# Substitutions in an antibody Fv against a nuclear transport factor 2 family protein

The starting design is an antibody Fv modelled against a nuclear transport factor 2 family protein from Alphaproteobacteria.

Target: MPDNTVAENVRAAVQFYLDALYFGDVEGFRAVFHPRAQLYSATDGKLVNLNVNAYLDLVANRPSPQEKGDERQDEILALSVASPTTAHARVRDVYLPKRFIDDLTFVLVDGKWQIVSKVWHFDL

Starting design: VH: QVQLVQSGAEVKKPGSSVKVSCKASGGIFTDYYISWVRQAPGQGLEWMGRIDPKDGKTNYAQKFQGRVTITADKSTSTAYMELSSLRSEDTAVYYCARSNPKEELNGNTLDYWGQGTLVTVSS VL: DIQMTQSPSSVSASVGDRVTITCRASQGIDDYLAWYQQTPGKAPKLLIYAASFLQSGVPSRFSGSGSGTDFTLTISSLQPEDFATYYCQQVLIPPFTFGPGTKVDIK

Modelled complex:
């Protein structure tokens, strides 16, 4: 059974991810994603696959939600620490008019909880 | 008004290199990315790479990795593309083009283009 | 790299015709697609960004639609200045590849 400290550390990593989204913090994403992470979506039935470098490029090439004046609407919907080295979070976030649900899989590597998988869906 | 003005046509021998300039005006040079796109005679458009003039970071298509160098001079608002080890297949019009990373819907879209620079590689 | 295809490769049309050009990506790119027009001897010109948004100064007879892998550019009533080659480009994942182009010729 994970103790409160482990769950708090994962929740902090998830919150850090949500902050990086809202502020468009490229270096924050570089820190919270494992370099080998993969990102997937099939919102319209067609698979999108990004590696971390492609995702950082996307973030750098658009205004952040904060810069565009989006109201912050993020939320942790679910958090699970499944083992000493694995965790999962489901979050809501926005890049208006797109509204996202992200599924994040974390691993503990070298004492840091890092995202190795992001799977998302958005609605308009 | 936004304008990208490129250097003049070049004739080069195989094995040499070429450096094409792209002078930007209208707007703040460091707010925009500069991309290079080429077009061989009678052919389509081919993306080569891009630079962020603010910090000099580049991204190159794998096909050109090792042969292309894109640079920017903030003091003259000018970007450069240098292509080395030229071959006859490198004969093309080379365009610079600009994107705005702060554009809400698509910061990688090329909204303004230079006039193009013909580079002819022949022996 | 993401492969982009276009159809048709060319079309002959008359002033006033409706022209439809399609573009397909080899994987999902959501709405990260741009359309460009190139007249002979000139640089490309941006028409559509984010699959469906009209660039400033572009006539309203141009429209774009689609998402995912399949995209369409439509010219509702062809004008003399619209005889050109049209390129799509995916702008999600570097290298930002272009389609091979669709040439629209006067009939």
């Amino acid at each position: 059974m994970p103790d409160n400290t482990v769950a708090e550390n994962v929740r902090a990593a998830v919150q850090f991810y949500l902050d990086a989204l809202y502020f468009g913090d490229v270096e924050g994403f570089r820190a919270v994603f494992h370099p080998r992470a993969q990102l997937y979506s099939a919102t319209d039935g067609k698979l999108v696959n990004l590696n971390v470098n492609a995702y950082l490029d996307l973030v750098a090439n658009r205004p952040s939600p904060q810069e565009k004046g989006d109201e912050r609407q993020d939320e942790i919907l679910a958090l699970s620490v499944a083992s000493p080295t694995t965790a999962h979070a489901r979050v809501r976030d926005v890049y208006l008019p797109k509204r996202f649900i992200d599924d994040l899989t974390f691993v503990l590597v070298d004492g840091k909880w890092q995202i190795v998988s992001k799977v998302w869906h958005f609605d308009l | 008004q936004v304008q990208l003005v490129q250097s003049g046509a070049e004739v080069k021998k195989p094995g040499s290199s070429v450096k094409v300039s792209c002078k930007a005006s209208g707007g703040i040079f460091t707010d925009y990315y500069i991309s290079w796109v080429r077009q061989a005679p009678g052919q389509g458009l081919e993306w080569m790479g891009r630079i962020d003039p603010k910090d000099g970071k580049t991204n190159y298509a794998q096909k050109f990795q090792g042969r292309v160098t894109i640079t920017a001079d903030k003091s003259t608002s000018t970007a450069y593309m240098e292509l080395s080890s030229l071959r006859s297949e490198d004969t093309a019009v080379y365009y610079c083009a600009r994107s705005n990373p702060k554009e809400e819907l698509n910061g990688n879209t090329l909204d303004y283009w230079g006039q193009g620079t013909l580079v002819t590689v022949s022996s | 790299d993401i492969q982009m295809t276009q159809s048709p490769s060319s079309v002959s049309a008359s002033v006033g015709d409706r022209v439809t050009i399609t573009c397909r990506a080899s994987q999902g790119i959501d709405d990260y697609l741009a359309w460009y027009q190139q007249t002979p001897g000139k640089a490309p010109k941006l028409l559509i960004y984010a699959a469906s948004f009209l660039q400033s100064g572009v006539p309203s007879r141009f429209s774009g639609s689609g998402s995912g892998t399949d995209f369409t550019l439509t010219i509702s009533s062809l004008q003399p200045e619209d005889f050109a080659t049209y390129y799509c480009q995916q702008v999600l994942i570097p290298p930002f590849t272009f389609g091979p182009g669709t040439k629209v010729d006067i009939k």

Binder residues carry H: (heavy) or L: (light) and are numbered sequentially along each chain; target residues have no prefix.

The heavy chain gathers around the target's N61 and makes salt bridges to D57, E67 and K68, all helical residues. The light chain follows the loop and strand from D44 to L50, rests against A54 and L58, and reaches K98.

All structures and outcomes here are computed, with each change's effect inferred from a predicted interface rather than measured. Each mutant is made from and compared with the incumbent, the best design so far.

## 1. L:D31N

What happens when this CDR-L1 aspartate loses its charge?

Result: L:D31N is predicted to improve binding and becomes the incumbent. Asparagine gives up the salt bridge to K98 and has no steady target contact, but L:D30 takes over that bridge and H:E104 gains packing against Y95. One acid may serve K98 better than two adjacent ones.

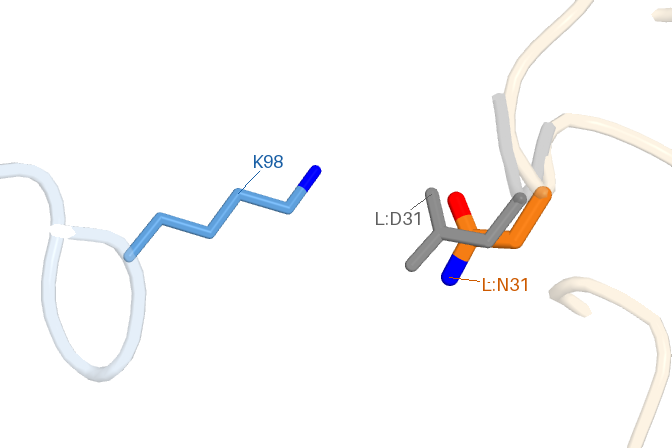
L:D31N beside K98, with the old side chain gray, the new one orange and target residues blue. Dashes in these pictures mark polar contacts in a single prediction; the text goes by what most predictions agree on, which may be fewer bonds.

## 2. H:G107Q

How does glutamine fare in place of this CDR-H3 glycine?

Result: H:G107Q comes out far behind in the prediction. Glycine only grazes N61, and the mutant cannot be placed reliably on the target. The loop may need glycine's small size or backbone freedom.

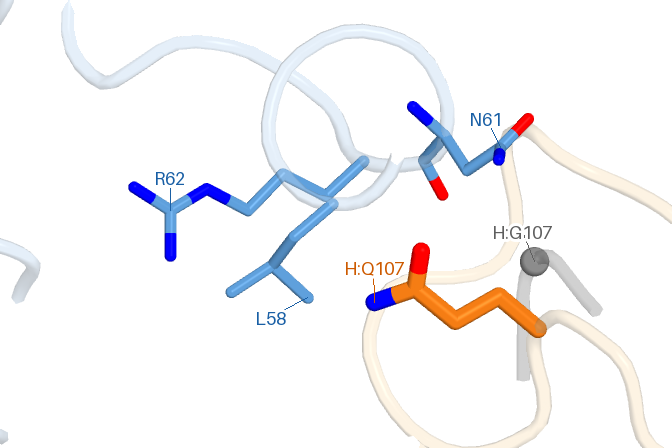
H:G107Q with the target's L58, N61 and R62.

## 3. H:E104I

What does trading a CDR-H3 glutamate for isoleucine do?

Result: H:E104I is a large predicted loss. Glutamate lies against P63, K68 and Y95 and forms a salt bridge with K68; isoleucine keeps only the P63 contact. The site probably calls for both reach and negative charge.

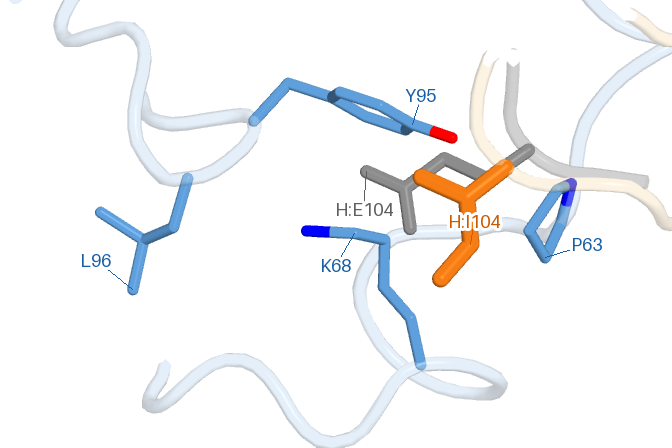
H:E104I with the target's P63, K68, Y95 and L96.

## 4. H:R50K

How does lysine compare with arginine in CDR-H2?

Result: Predicted affinity is much lower with H:R50K. Arginine's salt bridge to D57 disappears, and lysine instead hydrogen-bonds to and packs against N61. Although some contacts appear elsewhere, H:Y33 loses its bond to N61 and H:P101 its hold on N61 and R62. Arginine's longer, forked side chain seems to matter beyond its charge.

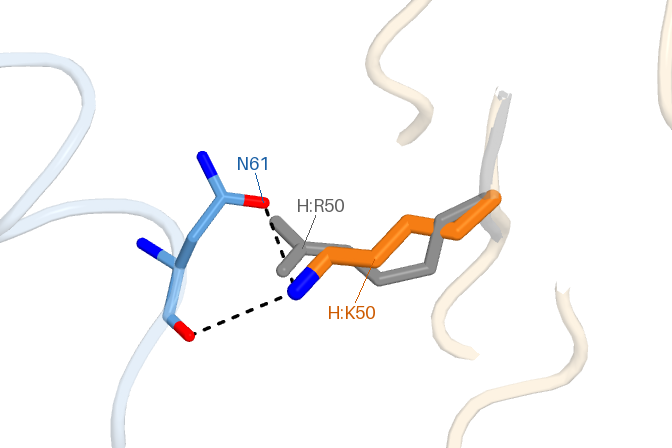
H:R50K near the target's N61, with the old binder laid onto the new pose.

## 5. H:Y33A

What follows from trimming this CDR-H1 tyrosine to alanine?

Result: H:Y33A leaves predicted binding about the same, so the incumbent stays. Tyrosine's hydrogen bond and packing with N61 vanish, as do those of H:N108. The ring apparently contributes little on balance.

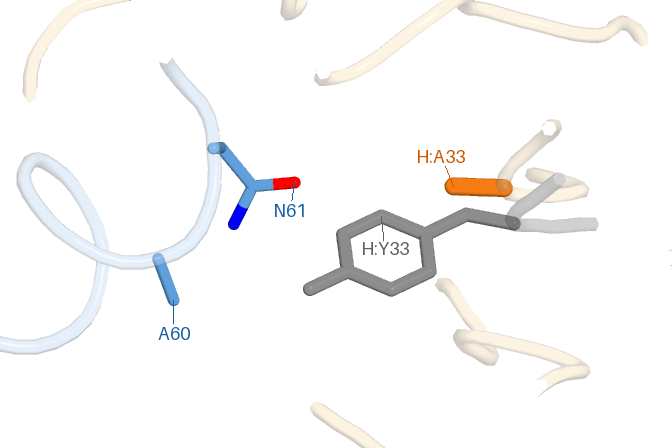
H:Y33A beside the target's A60 and N61.

## 6. L:Y32K

What if a CDR-L1 tyrosine becomes lysine?

Result: L:Y32K is computed to be strongly unfavorable. Tyrosine rests on L58, whereas lysine finds no lasting partner. A broad ring likely covers this hydrophobic helix residue in a way that a flexible, charged chain cannot.

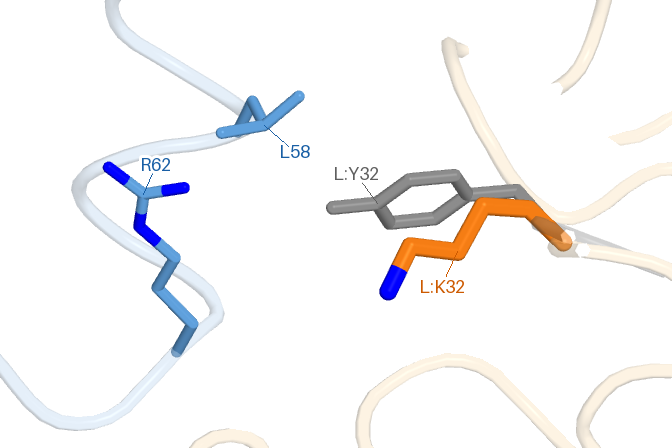
L:Y32K with the target's L58 and R62.

## 7. H:E104T

How does a small polar residue do in place of the CDR-H3 glutamate?

Result: H:E104T is predicted to impair binding severely. No dependable pose emerges, so threonine's contacts are unknown. Like isoleucine, it is uncharged and branches near the backbone, which supports the inference that glutamate's reach to K68 matters.

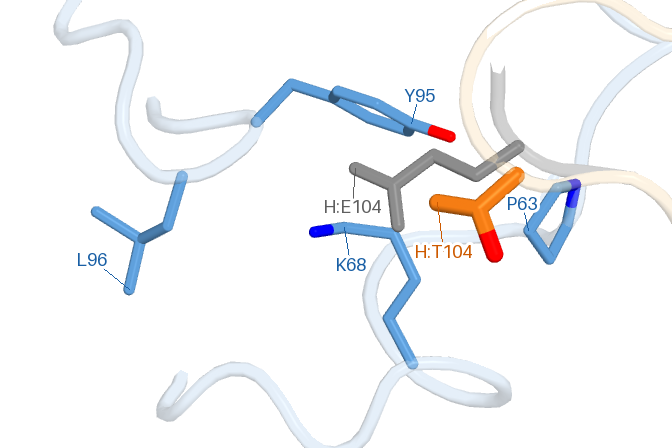
H:E104T laid onto the earlier design's pose, with the target's P63, K68, Y95 and L96.

## 8. H:P101L

What comes of replacing the CDR-H3 proline with leucine?

Result: H:P101L is roughly neutral in the prediction and is not kept. Proline packs against N61 and shares a backbone hydrogen bond with R62; leucine merely brushes N61. New backbone bonds from H:K102 and H:E103 to N61 may compensate.

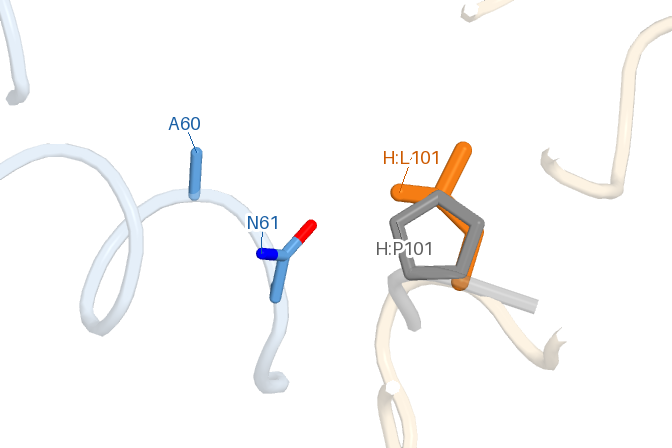
H:P101L beside the target's A60 and N61.

## 9. H:K102I

What is the effect of isoleucine in place of this CDR-H3 lysine?

Result: H:K102I comes out behind in the prediction. The salt bridge to E67 goes, and isoleucine makes no steady contact. The pose also shifts, with H:R50 leaving D57 for N61, so the lysine may help hold the heavy chain in position.

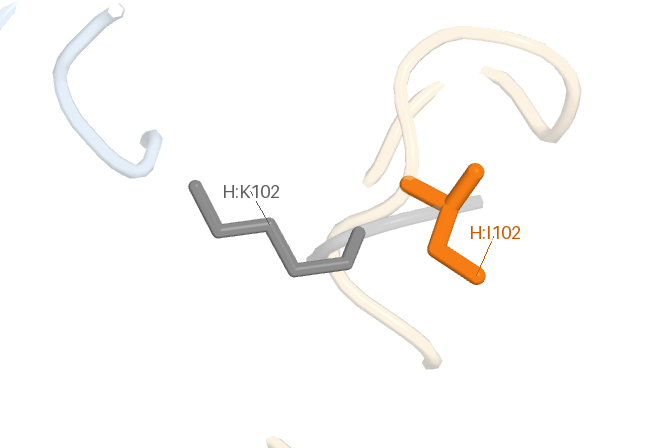
H:K102I with the old binder laid onto the new pose and no target residue close enough to draw.

## 10. L:D30N

What happens when the remaining CDR-L1 aspartate becomes asparagine?

Result: Predicted affinity is essentially unchanged with L:D30N, and the incumbent stands. Aspartate's bridge to K98 and packing against F122 give way to a hydrogen bond with D44, apparently an even trade.

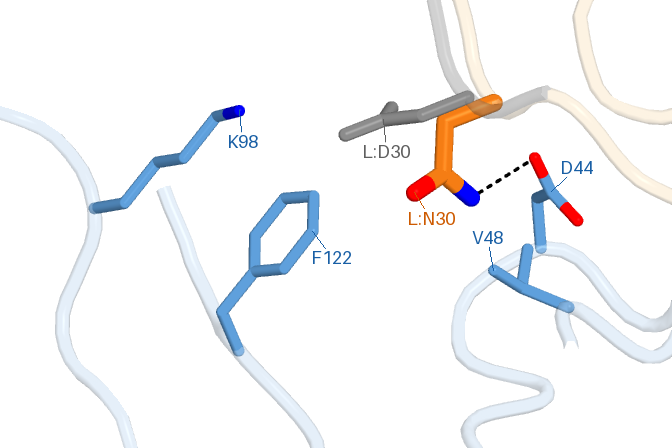
L:D30N among the target's D44, V48, K98 and F122.

## 11. H:Y33N

How does asparagine fare in place of the CDR-H1 tyrosine?

Result: H:Y33N is a predicted gain and joins L:D31N in the incumbent. Asparagine keeps a hydrogen bond to N61 without the ring's packing, while H:N108 loses its own bond to N61. Since alanine is neutral here, the benefit may come from shedding bulk while retaining a polar partner.

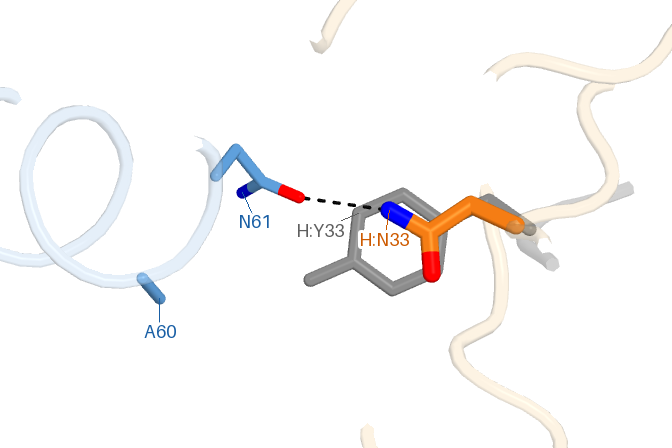
H:Y33N beside the target's A60 and N61.

## 12. L:I29V

What does shortening this CDR-L1 isoleucine do?

Result: L:I29V comes out about level in the prediction and is set aside. Either side chain only skims V48, which may explain the indifference. Elsewhere, L:D70 gains a salt bridge to K46 and H:N108 stops packing against N61.

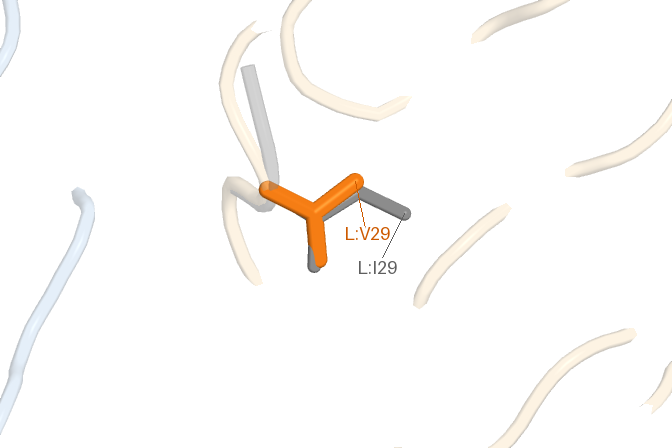
L:I29V, with no target residue near enough to draw.

## 13. L:F96R

What if arginine replaces this CDR-L3 phenylalanine?

Result: L:F96R makes little difference to predicted binding, so phenylalanine stays. A glancing contact with D57 becomes a salt bridge. The contacts do not explain why this brings no benefit, though stripping water from a new charge has a cost.

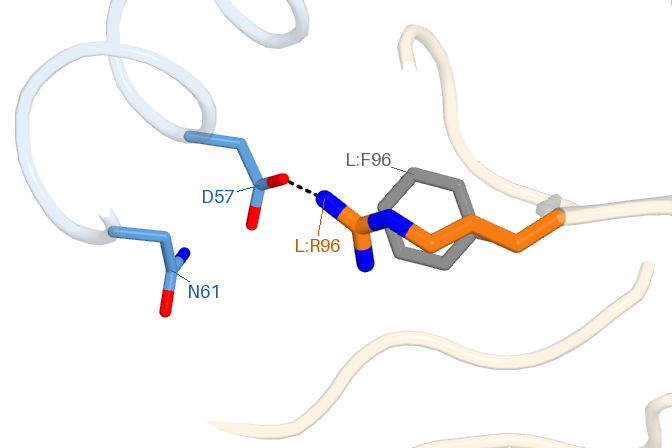
L:F96R with the target's D57 and N61.

## 14. L:D30L

How does leucine compare with the CDR-L1 aspartate?

Result: L:D30L is computed to be favorable and is carried forward. In the incumbent it replaces, the aspartate sits near the like charge of D44; leucine instead nestles against V48 and F122. Asparagine also removes the charge but brings no gain in an earlier background, so hydrophobic packing is the likelier cause.

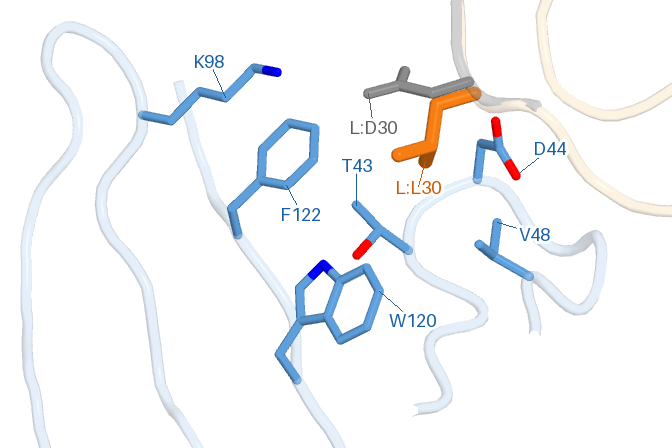
L:D30L among the target's T43, D44, V48, K98, W120 and F122.

## 15. L:L92I

What comes of swapping this CDR-L3 leucine for its isomer?

Result: L:L92I roughly ties with the incumbent in the prediction and is not adopted. Both residues lie against L50, and isoleucine also reaches L58. Either hydrophobic shape seems to serve.

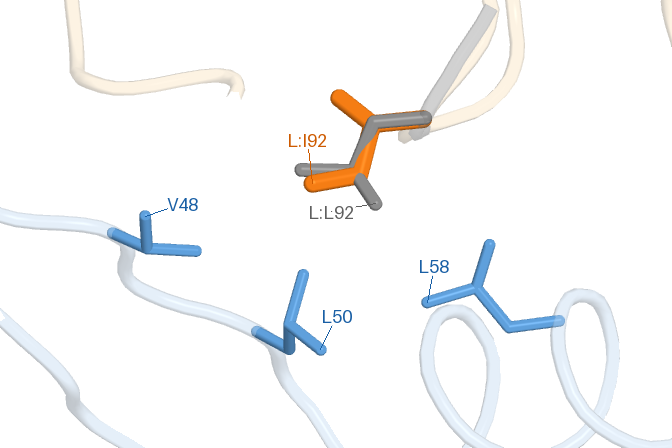
L:L92I with the target's V48, L50 and L58.

## The final design

The best design combines L:D31N, H:Y33N and L:D30L. It comes out far ahead of the start in the prediction, with a confidently modelled interface.

Final design: VH: QVQLVQSGAEVKKPGSSVKVSCKASGGIFTDYNISWVRQAPGQGLEWMGRIDPKDGKTNYAQKFQGRVTITADKSTSTAYMELSSLRSEDTAVYYCARSNPKEELNGNTLDYWGQGTLVTVSS VL: DIQMTQSPSSVSASVGDRVTITCRASQGILNYLAWYQQTPGKAPKLLIYAASFLQSGVPSRFSGSGSGTDFTLTISSLQPEDFATYYCQQVLIPPFTFGPGTKVDIK

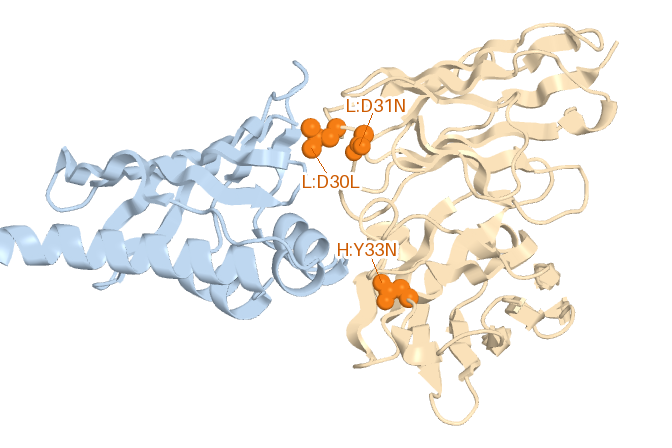
The final complex, with the target pale blue, the binder pale orange and side chains that differ from the start as orange spheres.

## What does this target want from a binder?

On the heavy chain, the predictions favor long, charged side chains: arginine at H:50 for D57 and glutamate at H:104 for K68. Lysine is also preferred to isoleucine at H:102, although its bridge to E67 is not among the final contacts. Near N61, they favor a compact hydrogen-bonding residue at H:33 and glycine at H:107.

On the light chain, they favor hydrophobic cover, with leucine at L:30 against V48 and F122 and tyrosine at L:32 against L58, separated by a neutral asparagine. Either leucine or isoleucine at L:92 suits L50.

The changes to avoid, by these predictions, are lysine at H:50 or L:32, uncharged branched residues at H:102 or H:104, and glutamine's bulk at H:107. An added contact alone, even a salt bridge, does not ensure a predicted gain.